The target is a cold-shock protein from Pseudomonadota.

Target sequence: MSTGIVKWFNSTKGYGFIQPDDGSADVFLHISAVERAGMSNIGEGKKVSFDVERGRTGKTAAVNLTAL

Starting nanobody, numbered sequentially along the chain: QVQLVESGGGLVQAGGSLRLSCAVSGRTERIRYYGWFRQAPGKEREFVAGIYDIGGQTYVADSAKGRFTISRDNAKNSVYLQMDSLKPEDTALYYCAAIGPNGGVFGEEPEDYNYWGQGTQVTVSS

The two are predicted to dock like this:
């Protein structure tokens, strides 16, 4: 489990990024993760907890999102 | 609809360089990610490099790390692949592709992409 702050989110494009509290690289946030958390949008600066799913090229994406 | 048109392919000697361009047009406001794929004869399309529409973070496949650079020019609605230190094994048909909101999360597989160009051939001679 990780924590961070939503850096930005664009609902038209369906994505944004989380800036992790530990200073690691920004984590991709897809609108489906926001919807699974019961939200239709999420604002810049919102504090969140999440898990990190990692793709084969080293990309990361947030899963199990919770607003804090 | 989104249209992607690649250009810049050609014949180059090993160790040489090429710059591929992808002109993007149409309803582009929902595109979040662009990728370059390549397909050698008898092989499946494979991811080469990708870039987010906003923020511009890039990813490059291990086979191309240190040699290929993806970039965008938002003013020209174009995506580029700078290919340096080319090897014969880079010979392939190169495709530009794009992901909309409902496409795949990582952009690492062809199935993640909603829009495709027709490809531009790169041939690297030894």

Every structure and outcome here came from a prediction model, and no binding was measured.

The first variant made four mutations in the starting design, the initial template: Arg32 to Tyr, Gln57 to Arg, Val105 to Phe and Glu108 to Asp. On the target, Arg32 had contacted Tyr15 and Phe28, Gln57 had grazed Phe17, Val105 had rested on Phe28, and Glu108 had held the stretch from Gly55 to Thr57. The variant scored below the template. The binder shifted, bringing its Tyr32 to the target's Ser32 and Glu35 and its Phe105 to Val63. Asp108 gained a salt bridge to target Lys59, but two backbone hydrogen bonds to Lys13 disappeared, suggesting that the shift cost more than it returned.

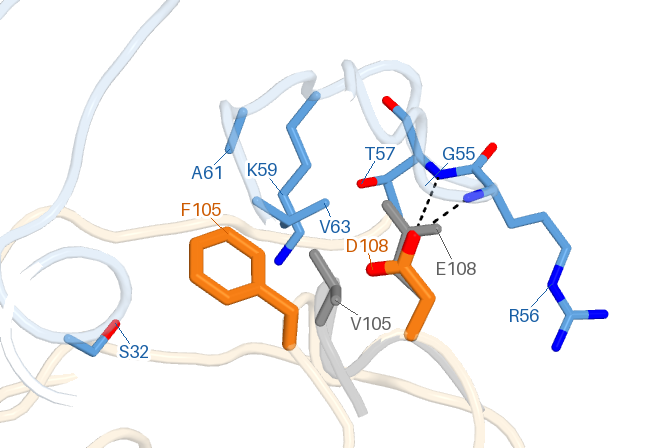
Glu108 to Asp and Val105 to Phe near target Arg56, Lys59 and Val63, with old side chains gray, new ones orange and target residues blue. Here and below, any dashes link polar atoms that lie close in one sampled model; a bond that most other predictions lack is treated as absent in the text.

Next came Tyr52 to His and Asp53 to Glu, both in CDR2. Tyr52 had lain against the target's Tyr15, Phe17 and Phe28, while Asp53 had formed a salt bridge with Lys13. Predicted affinity was far lower, and the binder could not be placed reliably. A smaller, more polar histidine may cover that aromatic patch poorly, though the two effects could not be separated.

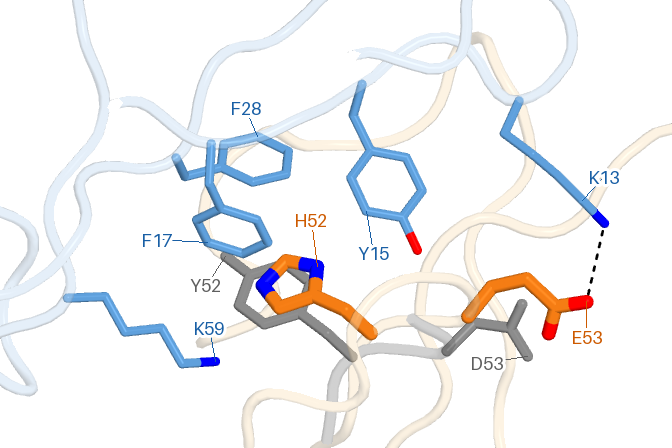
Tyr52 to His and Asp53 to Glu, with target Lys13, Tyr15, Phe17 and Phe28.

Gln57 to Met changed a CDR2 residue that only brushed target Phe17. It was predicted to be damaging and left the binding mode uncertain. So faint a contact did not explain the result.

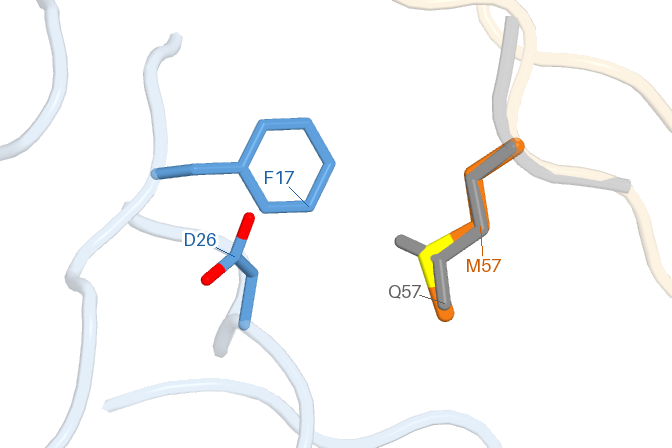
Gln57 to Met on the template's pose, with target Phe17 and Asp26.

In CDR1, Glu29 to Asn was paired with Ile31 to Leu. Both old residues had made backbone hydrogen bonds to target Lys13. This variant scored above the template and replaced it. Both bonds persisted, so the contacts offered no clear reason for the gain.

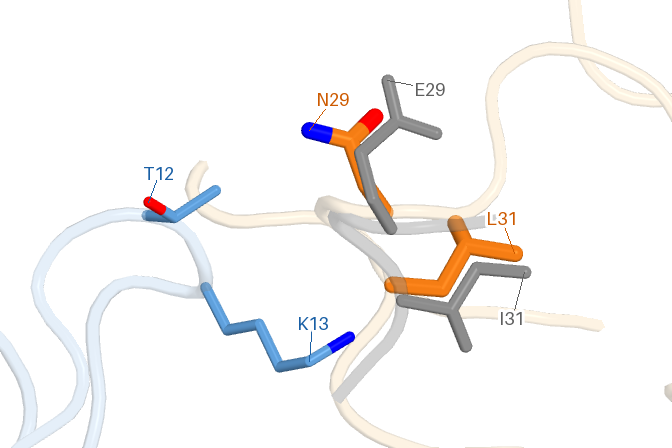
Glu29 to Asn and Ile31 to Leu beside target Thr12 and Lys13.

Asp53 to Ser, Val105 to Leu and Glu108 to Asp altered residues that had engaged the target's Lys13, Phe28 and Gly55 to Thr57, respectively. The combination was predicted to be advantageous and became the template. Ser53 traded the salt bridge for hydrogen bonds to Tyr15, the longer Leu105 reached His30 and Ala61 as well as Phe28, and Asp108 added a salt bridge to Lys59. Any of these may have helped, although Asp108 had also appeared in the lower-scoring first variant.

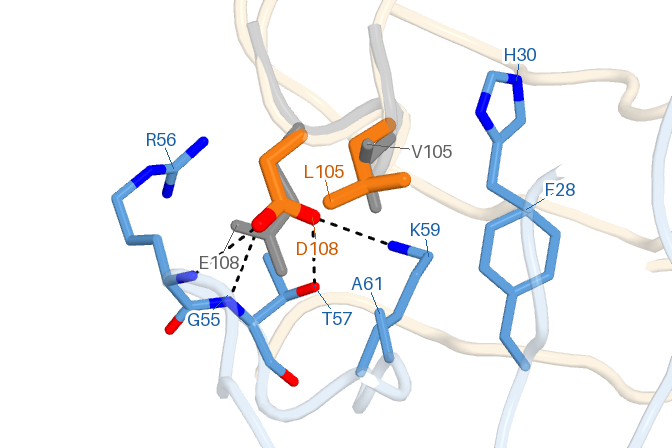
Glu108 to Asp and Val105 to Leu, with target Phe28, His30, Arg56, Lys59 and Ala61.

Another variant combined Tyr52 to Ile, Phe106 to Trp and Gly107 to Pro. Tyr52 had covered the target's aromatic patch, Phe106 had spanned Glu53 to Gly55 and Lys59 to Ala61, and Gly107 had just reached Lys59. It scored far below the template, with no dependable pose. Losing the ring at 52, enlarging 106 or stiffening CDR3 with proline could each have been responsible.

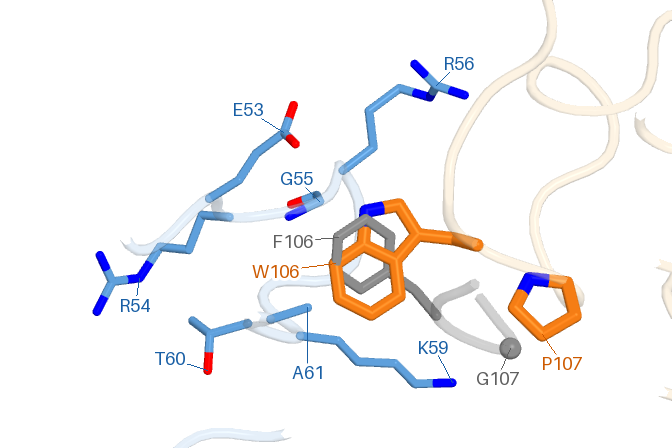
Phe106 to Trp and Gly107 to Pro, with target Glu53 to Arg56 and Lys59 to Ala61.

Leu31 to Ile, Arg32 to His, Ile54 to Val and Phe106 to Ile were then tried together. On the target, Leu31 had hydrogen-bonded to Lys13, Arg32 had met Tyr15 and Phe28, Ile54 had touched Trp8, Asn10, Lys13 and Tyr15, and Phe106 had covered the strands around Glu53 and Thr60. Predicted affinity was higher, and all four were carried forward. His32 kept both aromatic partners, Val54 lay on Trp8 and Tyr15, and Ile106 retained Glu53, Thr60 and a backbone bond to Lys59. The CDR1 backbone bonds to Lys13 were lost, but the binder's Tyr52 left Tyr15 and gained a hydrogen bond to Lys59. Smaller side chains perhaps allowed a better overall seating.

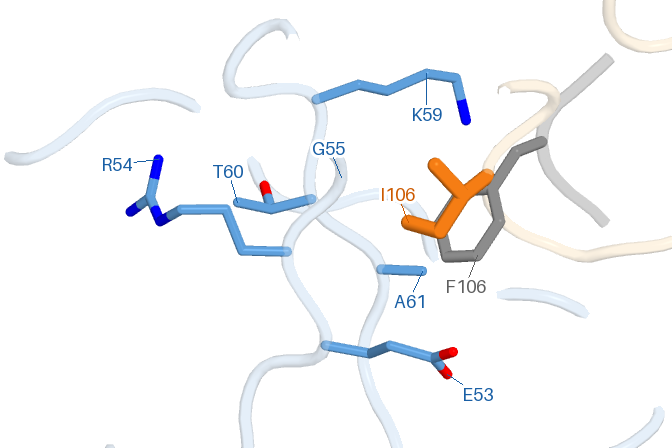
Phe106 to Ile, with target Glu53 to Gly55 and Lys59 to Ala61.

Tyr33 to Ile and Tyr52 to Leu replaced two rings that flanked target Lys59, with Tyr52 also lying on Phe17 and Phe28. The pair was predicted to be severely damaging, and no trustworthy complex emerged. Aromatic faces suit both lysine side chains and other rings, and aliphatic replacements probably reproduced those contacts poorly.

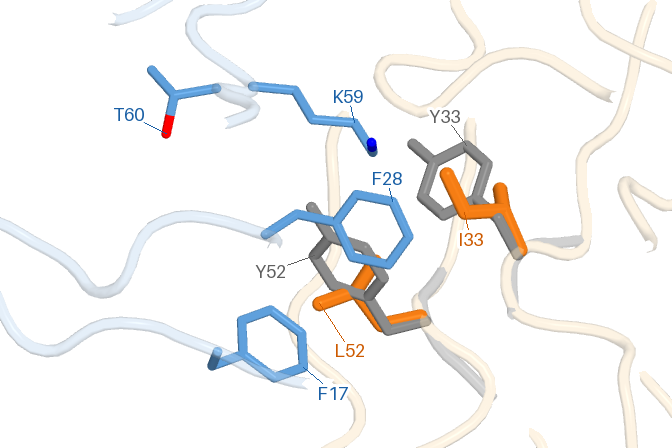
Tyr52 to Leu and Tyr33 to Ile on the template's pose, with target Phe17, Phe28 and Lys59.

Tyr52 to Leu was also tested with Ile106 to Asn and Asp108 to Thr. Besides the Tyr52 contacts, this involved the packing of Ile106 on target Glu53 and Thr60 and the hydrogen bonds from Asp108 to Arg56. Predicted affinity was much lower, and the pose was unresolved. Removal of Tyr52 was again a suspect, as was putting a polar amide in a packing position.

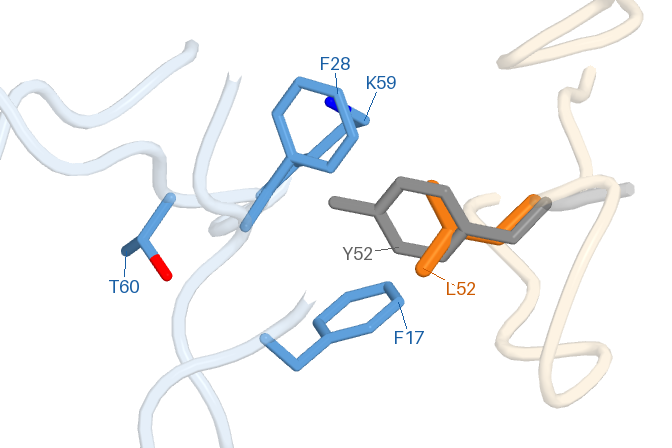
Tyr52 to Leu on the template's pose, with target Phe17, Phe28, Lys59 and Thr60.

The binder's Tyr59 to Leu was made alone, at a CDR2 site resting on the target's Thr57, Gly58 and Lys59. It scored far below the template. Leucine still touched Gly58 and Lys59 but no longer Thr57, and new hydrogen bonds from binder Asp108 to Thr57 did not compensate. A flat ring may fit this glycine-containing surface better than a branched chain.

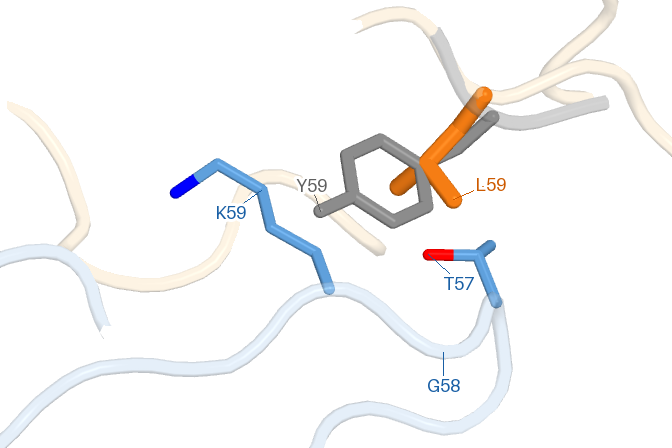
Binder Tyr59 to Leu, with target Thr57, Gly58 and Lys59.

Ile31 to Gly accompanied Tyr52 to Trp and Tyr59 to Trp. Ile31 had only skimmed target Tyr15, whereas both tyrosines had pressed against Lys59. These mutations were predicted to be highly damaging, and the binder's placement was uncertain. Two larger rings may have crowded the lysine, or glycine may have loosened CDR1.

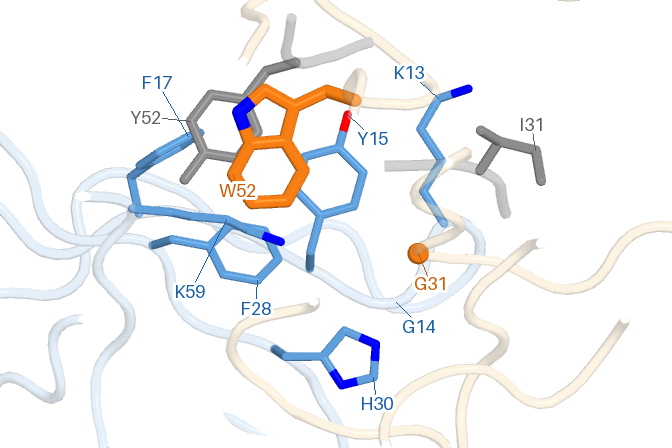
Tyr52 to Trp and Ile31 to Gly, with target Tyr15, Phe17, Phe28 and Lys59.

Within CDR3, Leu105 to Trp, Ile106 to Gly and Asp108 to Glu came together. On the target, Leu105 had packed against His30 and Ala61, Ile106 against Glu53 and Thr60, and Asp108 against Gly55 and Arg56. The variant fell far below the template in score and yielded no reliable structure. Added bulk at 105 beside a missing side chain at 106 plausibly spoiled the loop's fit.

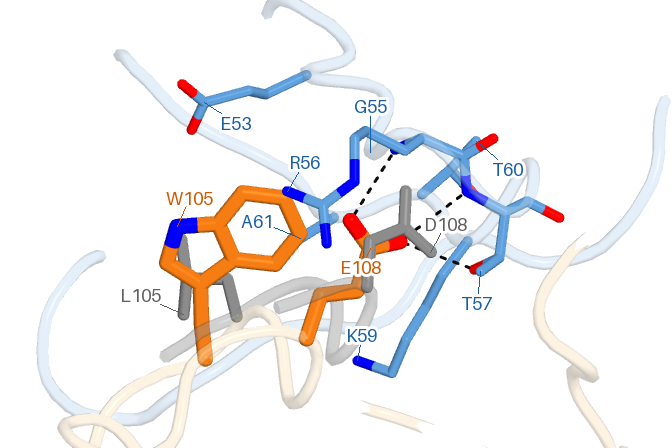
Leu105 to Trp and Asp108 to Glu, with target Glu53, Arg56, Lys59 and Ala61.

A further variant carried Tyr59 to Ser, Pro101 to Arg, Leu105 to Glu and Asp108 to Pro. The old residues had contacted the target's Thr57 to Lys59, His30, His30 and Ala61, and Arg56, in that order. Predicted affinity was far lower, with no convincing pose. Proline lacks a backbone NH to donate and glutamate brings charge to a packing site, but no single cause could be identified.

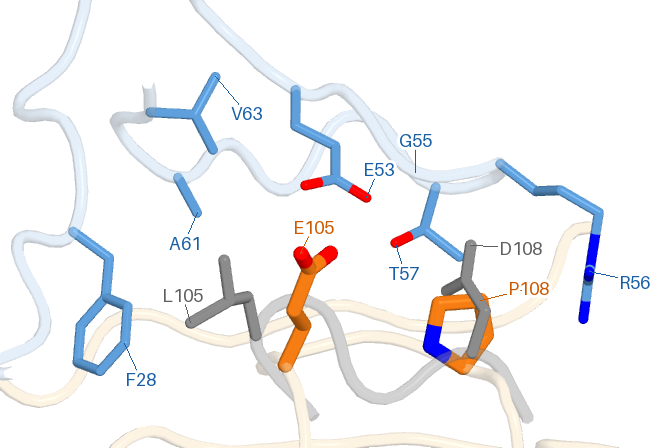
Leu105 to Glu and Asp108 to Pro on the template's pose, with target Phe28, Arg56 and Ala61.

Tyr33 to His and Ile106 to Leu changed two residues touching target Lys59, the first through packing and the second through its backbone. The pair was predicted to be strongly damaging. Leu106 kept the backbone bond but lost Glu53, His33 moved to Phe28, and the binder's Tyr52 lost its hold on Lys59. Weaker enclosure of that lysine was a likely cause, perhaps worsened by binder Arg72 approaching the similarly charged target Lys13.

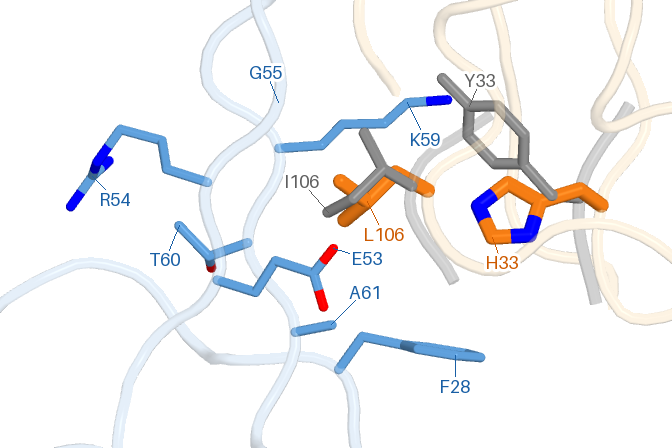
Ile106 to Leu and Tyr33 to His, with target Phe28, Glu53, Lys59 and Thr60.

Tyr59 to Phe was combined with Leu105 to Gly. The tyrosine had covered target Thr57 to Lys59, and the leucine had rested on His30 and Ala61. This variant scored far below the template. Binder Phe59 touched only target Lys59, while Gly105 kept its backbone bond to that lysine but lost all packing, possibly leaving a gap.

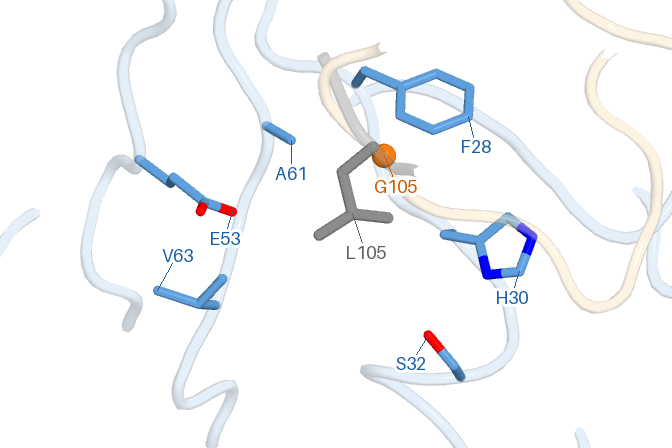
Leu105 to Gly, with target Phe28, His30 and Ala61.

Ile31 to Val shortened a side chain at the fringe of target Tyr15. It was predicted to be tolerated, scoring about level with the template, which kept Ile31. Valine made the same marginal contact, so the extra carbon probably mattered little.

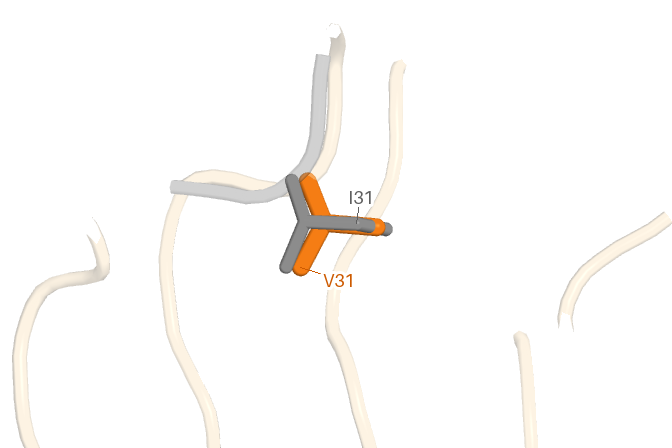
Ile31 to Val, with no target residue near enough to be drawn.

Tyr59 to Phe was then made by itself, removing the hydroxyl from the ring over target Thr57 to Lys59. Predicted affinity was higher, and this became the template. Phenylalanine kept Gly58 and Lys59 and, like leucine, gave up Thr57. The ring therefore seemed more important than either the hydroxyl or the Thr57 contact. The result also pointed to Leu105 to Gly as the harmful part of the earlier pair.

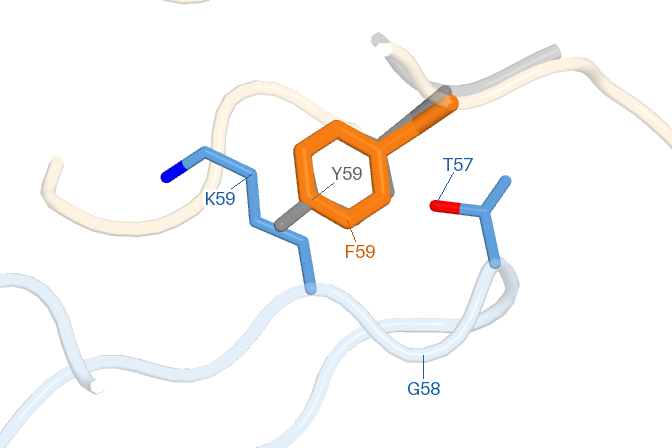
Binder Tyr59 to Phe, with target Thr57, Gly58 and Lys59.

His32 to Asp, Leu105 to Phe and Ile106 to Phe replaced residues packed on the target's Tyr15 and Phe28, His30 and Ala61, and Glu53 and Thr60, respectively. The variant scored far below the template and could not be positioned with confidence. A carboxylate may suit the aromatic patch poorly, and adjacent phenylalanines may have crowded CDR3, although Phe106 had been accommodated in earlier templates.

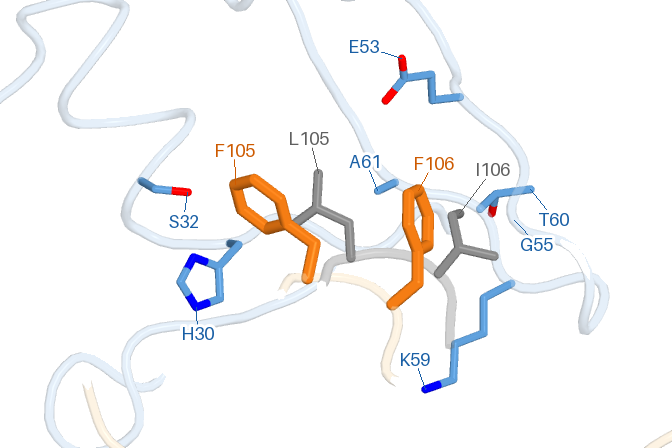
Ile106 to Phe and Leu105 to Phe, with target His30, Glu53, Thr60 and Ala61.

The best design was thus the template containing Phe59, which scored far above the start and had a confidently predicted interface. It differed by Glu29 to Asn, Arg32 to His, Asp53 to Ser, Ile54 to Val, Tyr59 to Phe, Val105 to Leu, Phe106 to Ile and Glu108 to Asp.

Final sequence: QVQLVESGGGLVQAGGSLRLSCAVSGRTNRIHYYGWFRQAPGKEREFVAGIYSVGGQTFVADSAKGRFTISRDNAKNSVYLQMDSLKPEDTALYYCAAIGPNGGLIGDEPEDYNYWGQGTQVTVSS

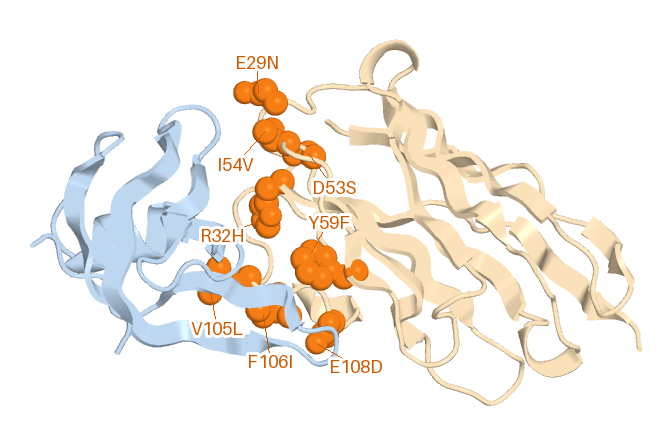
The final complex, with the target pale blue, the binder pale orange and side chains that differ from the start as orange spheres.

For this target, the predictions favored surrounding Lys59 with aromatic rings, supplied by the binder's Tyr33, Tyr52 and Phe59. Tyr52 also covered target Phe17 and Phe28, and every variant lacking it scored far lower, though it was never mutated alone. Along the rest of the target's aromatic face, the favored set was His32 on Tyr15 and Phe28, Ser53 hydrogen-bonding to Tyr15, and a compact Val54 on Trp8.

In CDR3, the predictions favored medium-sized hydrophobic residues, Leu105 and Ile106, with backbone bonds to target Lys59, and the acidic Asp108 and Glu109 beside Arg56. They argued against leucine at binder position 59, methionine at 57 and glycine at 105. Bulky or charged residues at 105, replacement of Tyr33 and proline at 107 or 108 also looked best avoided, although that evidence came only from combined mutations.